The target was dihydroneopterin aldolase, a folate biosynthesis enzyme from Staphylococcus aureus.

Target sequence: MQDTIFLKGMRFYGYHGALSAENEIGQIFKVDVTLKVDLSEAGRTDNVIDTVHYGEVFEEVKSIMEGKAVNLLEHLAERIANRINSQYNRVMETKVRITKENPPIPGHYDGVGIEIVRENK

Starting nanobody: EVQLLESGGGLVQPGGSLRLSCAASGFTVNDFGLSWVRQAPGKGPEWVSGIAKKSNKAYYADSVKGRFTISRDNSKNTLYLQMNSLRAEDTAVYYCARRRRESEKDGFAYRGQGTLVTVSS

Numbering runs sequentially along each chain, not by an antibody scheme. The target site spanned strand residues R11 to Y13 and I28, helical A21, N23 to I25 and E66, and loop residues Y15, G26 and G67 to A69. All structures and binding outcomes here were predicted by computer, not measured.

Initially, binder S35, V37, A97 and A109 surrounded target Y13, while framework P45 and W47 met target R11, Q27, I28 and N102. In CDR2, K53 engaged target E24 and Y59 lay against target A21, I25 and P104. In CDR3, R99 reached target Y15 and N23, and F108 touched target E66. Each variant was built from and compared with the baseline, the best design so far.

## Variant 1

For A52→W + R99→E + E104→Q, we'd expect far weaker binding than the baseline's. No reliable pose emerged. Binder R99 had hydrogen-bonded to target Y15 and N23, and A52 had grazed target E24. A bulky tryptophan or an acid near that glutamate may have fitted poorly.

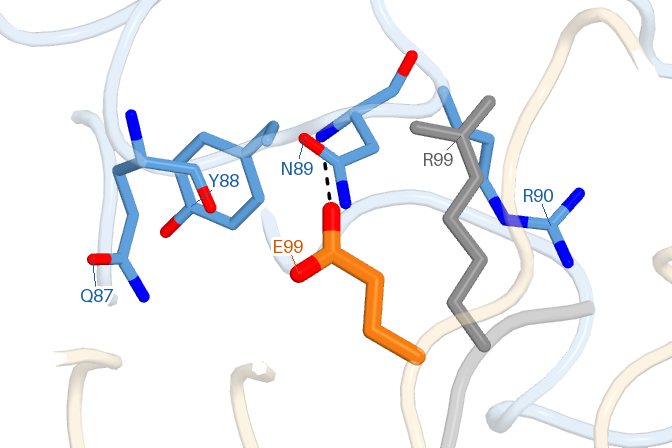
R99→E near target Q87 to R90, with the old binder overlaid on the new pose (old side chain gray, new orange, target blue). Dashes in these pictures mark polar contacts in a single prediction; a bond that most other predictions lack is treated as absent in the text.

## Variant 2

With L34→I + R99→W + A109→I in place, predicted binding fell sharply, and the binder could not be placed reliably. Binder R99 and A109 had both rested against target Y15, so enlarging them together may have crowded it.

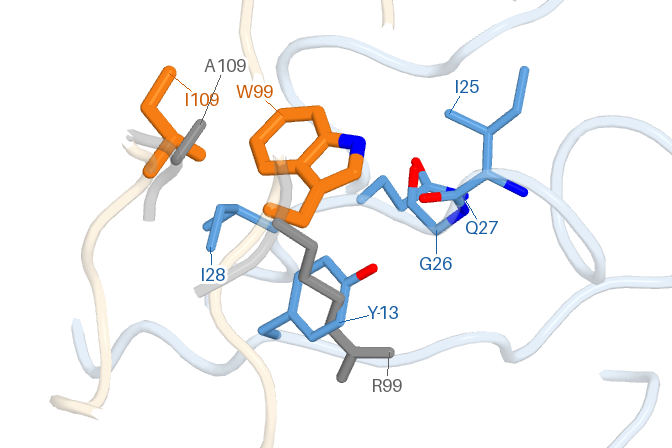
R99→W + A109→I near target Y13 and I25 to I28, with the old binder overlaid.

## Variant 3

Were the binder to take on L34→W + D106→Y, we'd expect essentially unchanged binding. In CDR3, Y106 turned a glancing contact into packing and a hydrogen bond with target K68's backbone, while W34 in CDR1 remained peripheral. The added contacts brought no evident benefit, and the baseline stood.

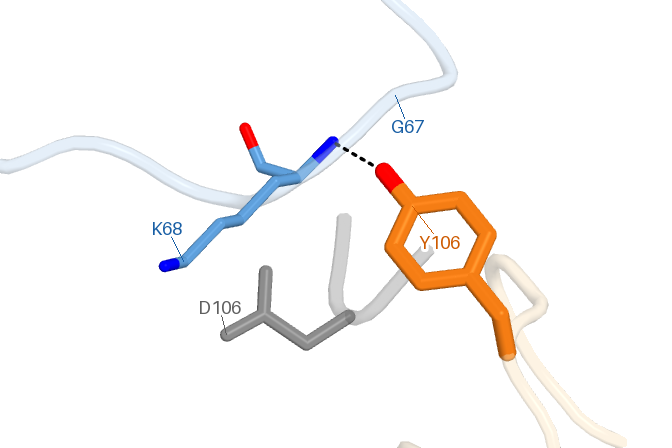
D106→Y near target G67 and K68, with the old binder overlaid.

## Variant 4

For K53→N + Y59→I + F108→N, the prediction was weaker binding. Binder N53 lost the hydrogen bond and packing with target E24, and I59 kept target I25 but lost A21 and P104. Although N108 gained hydrogen bonds to the target backbone at Y15 and G67, the shorter CDR2 side chains may have cost more.

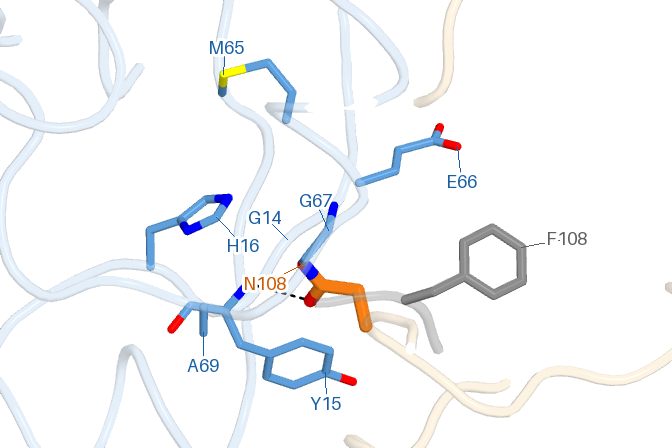
F108→N near target G14, Y15, E66 and G67.

## Variant 5

With V29→F + K105→Q + D106→P in place, modelled binding fell. Binder positions 29 and 105 had no lasting target contact before or after, and P106 lost a light touch on target G67 to A69. Elsewhere, binder K53 lost its hydrogen bond to target E24, suggesting an indirect effect through loop shape.

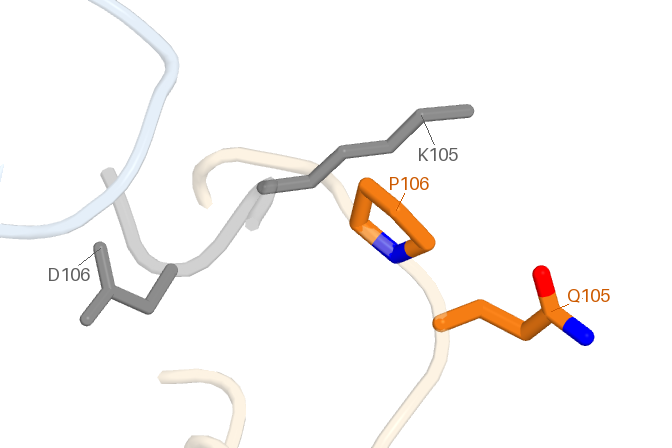
K105→Q + D106→P, with the old binder overlaid and no target residue close enough to draw.

## Variant 6

Adopting A97→W + G107→V would bring a large predicted loss of binding, with no dependable pose. Both original CDR3 residues were small and near target Y13, with A97 packed against it. Either replacement may have lacked room, and valine also restricts the backbone more than glycine does.

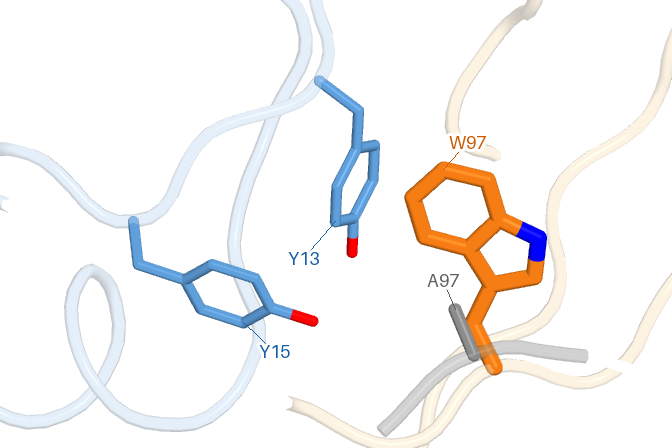
A97→W near target Y13 and Y15.

## Variant 7

For S55→T + D106→P + F108→R, we'd expect binding on par with the baseline's. Binder R108 added a salt bridge to target E66, while T55 and P106 made no stable contact. Lost packing of binder A97 on target Y13 and binder R99 on target N23 may have offset the charge pairing. The starting design remained the baseline.

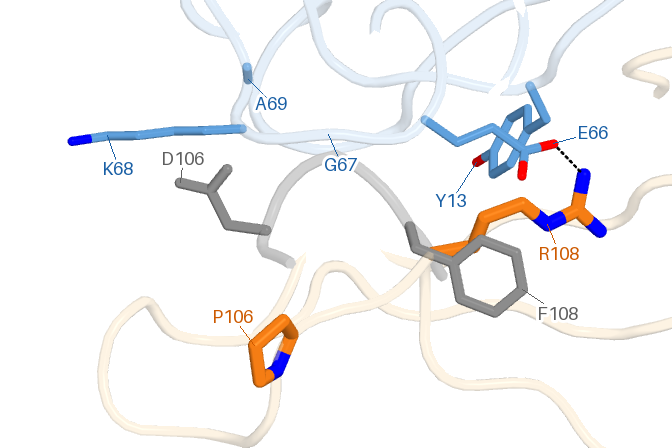
D106→P + F108→R near target Y13 and E66 to A69.

## Variant 8

With A52→L + S103→D in place, predicted binding rose, and both mutations were carried forward. In CDR2, A52 had only brushed the target helix, whereas L52 packed against its A21 and E24. Leucine can cover a methyl group and the nonpolar stem of a glutamate. Since binder position 103 stayed out of contact, L52 was the likelier contributor, though it was not tested alone.

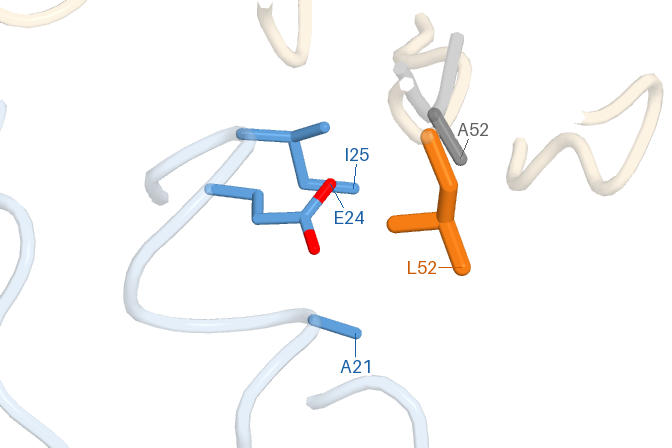
A52→L near target A21, E24 and I25.

## Variant 9

Were the binder to take on S35→L + K105→D, we'd expect a loss of binding. In CDR1, S35 had hydrogen-bonded to target Y13 and the backbone of I25. Leucine, lacking a hydroxyl, offered only packing, and binder V37 lost contact with target Y13. Binder position 105 remained unengaged, suggesting that the small polar serine mattered.

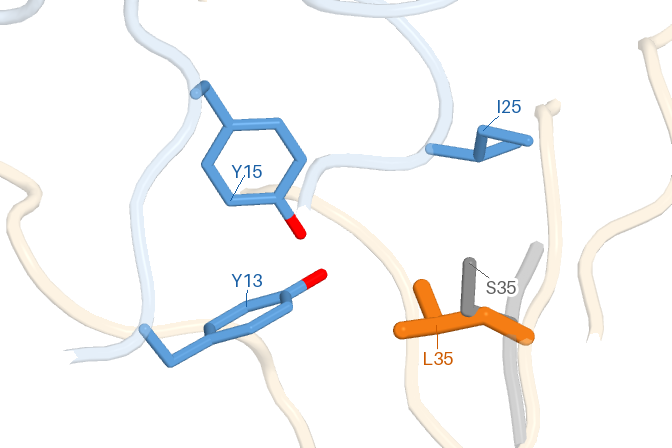
S35→L near target Y13, Y15 and I25.

## Variant 10

For E102→D + D103→E + K105→N, computed binding was stronger, making this the new baseline. The mutated CDR3 residues explained little: a faint contact with target K68 merely passed from position 102 to 103. Elsewhere, binder R99 gained a hydrogen bond to target N23, and binder W47 and F108 gained packing on target I28 and G67, respectively, although A109 loosened from target Y15. The loop may have settled more favorably.

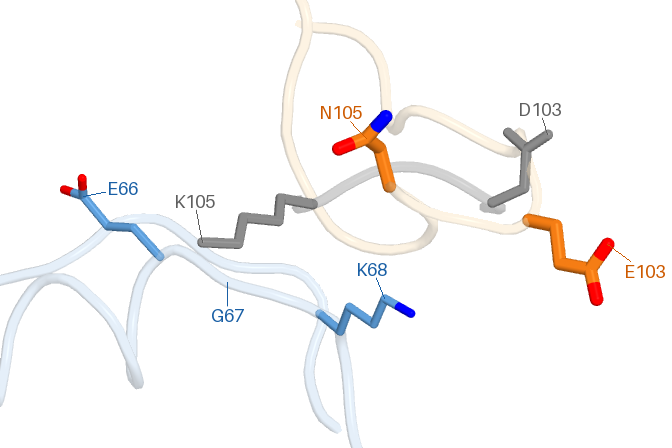
D103→E + K105→N near target E66, G67 and K68.

## Variant 11

With K53→Y + R101→L + A109→V in place, predicted binding stayed level, and the baseline was retained. Binder Y53 preserved the packing and hydrogen bond with target E24, plausibly because that bond used the binder's backbone. V109 packed more closely on target Y13 and Y15, but L101 made no lasting contact and R99 lost its newly gained bond to target N23.

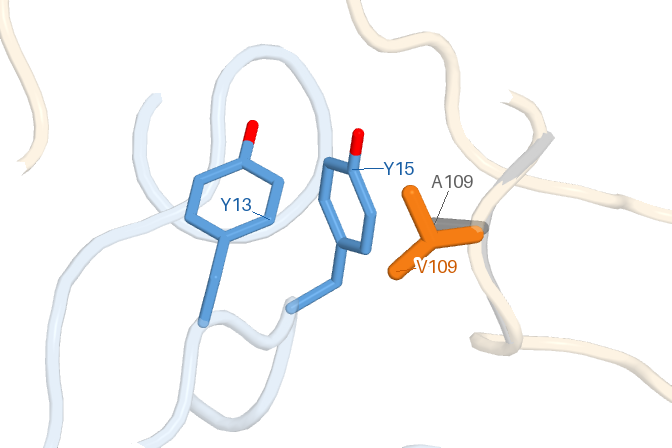
A109→V near target Y13 and Y15.

## Variant 12

Taking on R99→G + A109→I would leave expected binding about the same, so neither was kept. Glycine gave up the arginine's hydrogen bonds, but binder R98 supplied a backbone bond to target Y15, and I109 packed against target Y13 and Y15. These contacts may have compensated, leaving the arginine dispensable in this setting.

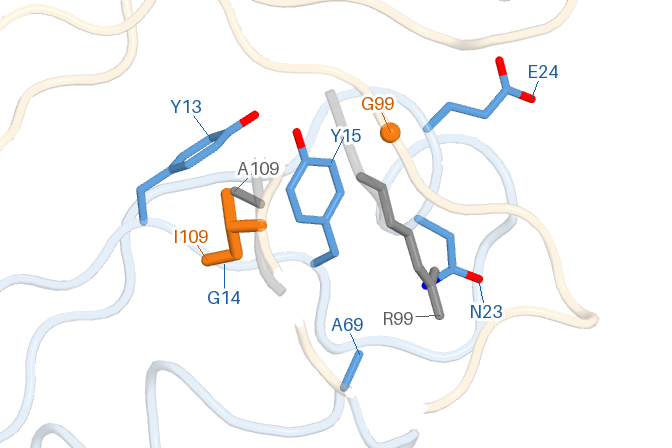
R99→G + A109→I near target Y13, Y15, N23 and E24.

## Variant 13

For R101→E + F108→M, we'd expect slightly stronger binding, and the pair joined the baseline. Binder F108 had lain against target E66, G67 and K68, whereas M108 kept only G67. E101 lost the arginine's faint contact with target N23. These sparser contacts did not explain the small gain.

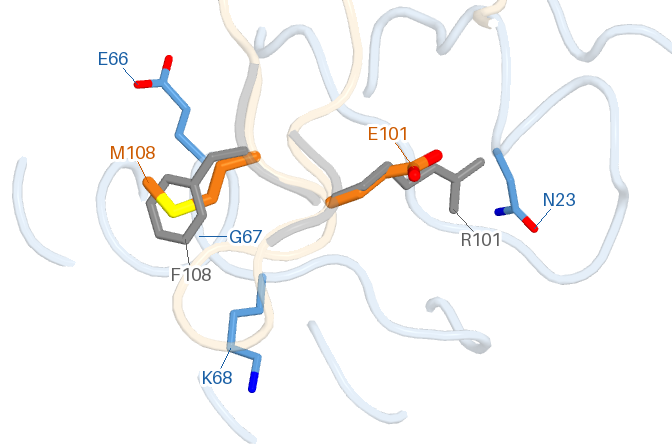
R101→E + F108→M near target N23 and E66 to K68.

## Variant 14

With G33→K + D106→V in place, modelled binding dropped steeply, leaving no trustworthy pose. G33 in CDR1 had sat beside target E24 and I25, where lysine may not have fitted despite its complementary charge. Binder D106 had by then formed a backbone-to-backbone hydrogen bond with target A69, which valine could have disturbed.

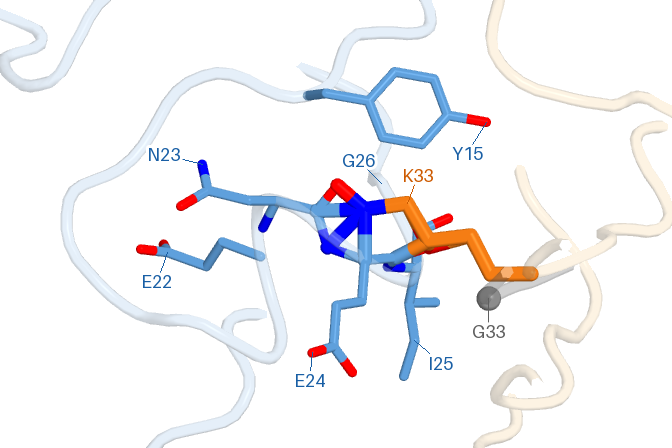
G33→K near target Y15 and E22 to G26.

## Variant 15

Were the binder to adopt I51→G + R99→Q + G107→N, the predicted result would be weaker binding. Binder Q99 kept most of the arginine's contacts, and N107 added hydrogen bonds to target Y15, H16, M65 and G67. However, the backbone bonds from binder K53 to target E24 and binder D106 to target A69 gave way to side-chain interactions. Binder position 51 still only skimmed target I25, but glycine there may have loosened CDR2.

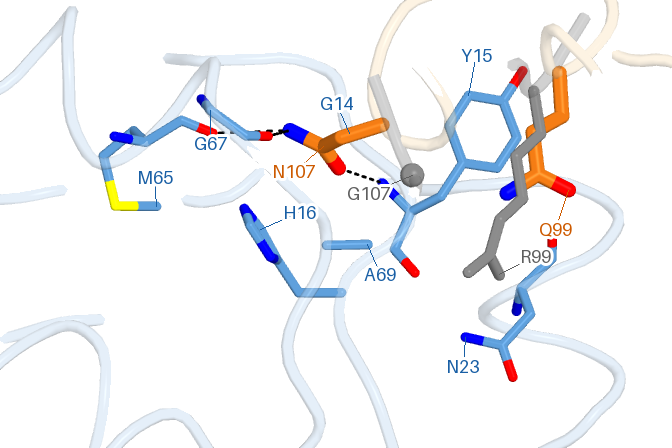
R99→Q + G107→N near target Y15, H16, N23, M65 and G67.

## Variant 16

For D106→P + M108→F, we'd expect weaker binding than the baseline's. Binder P106 traded the backbone bond with target A69 for packing on G67 and K68, F108 returned to target E66, and S35 lost its bond to target Y13. Proline's rigid backbone may have mattered more here than in variant 7, whose baseline lacked the A69 bond.

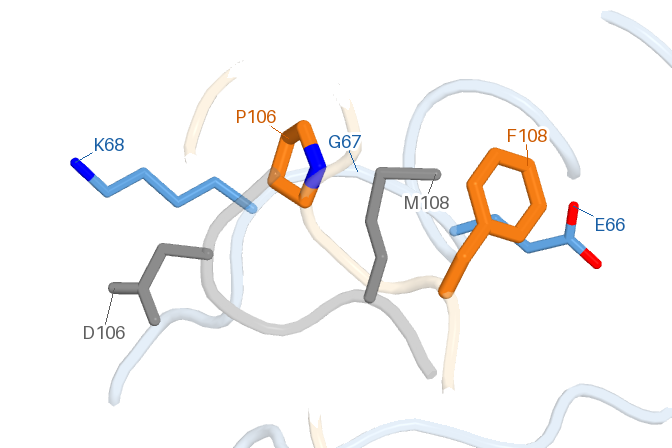
D106→P + M108→F near target E66 to K68, with the old binder overlaid.

## The resulting design

Variant 13 was the best overall, with a confidently modelled interface and far stronger predicted binding than the start. It carried A52→L + R101→E + E102→D + S103→E + K105→N + F108→M.

Final sequence: EVQLLESGGGLVQPGGSLRLSCAASGFTVNDFGLSWVRQAPGKGPEWVSGILKKSNKAYYADSVKGRFTISRDNSKNTLYLQMNSLRAEDTAVYYCARRREDEENDGMAYRGQGTLVTVSS

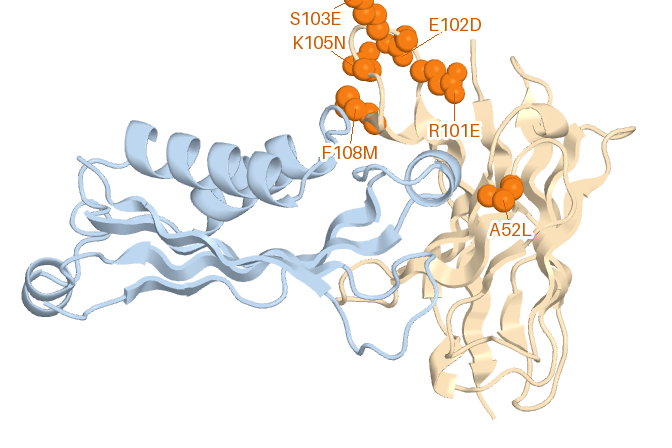
The final complex, with the target pale blue, the binder pale orange and the changed side chains as orange spheres.

## What the target wants

The predictions favored compact binder side chains around target Y13: a hydrogen-bonding serine at 35, with V37, A97 and A109 providing packing. Along the target helix, they favored a medium-sized hydrophobic residue at binder position 52, a backbone bond from 53 and tyrosine at 59. Framework P45 and W47 covered target I28. In CDR3, the preferred arrangement had backbone bonds from R99 to target Y15 and from D106 to target A69, an acidic stretch at 101 to 104, and flexible M108 against target G67.

The predictions disfavored variants with bulk at binder positions 33, 97 or 107, leucine at 35, or tryptophan at 52 or 99, and proline at 106 never featured in a gain. Because mutations always came in groups, these preferences remain inferences. Extra contacts alone often brought no predicted benefit, so the favored approach was to add modest packing while preserving the existing hydrogen bonds.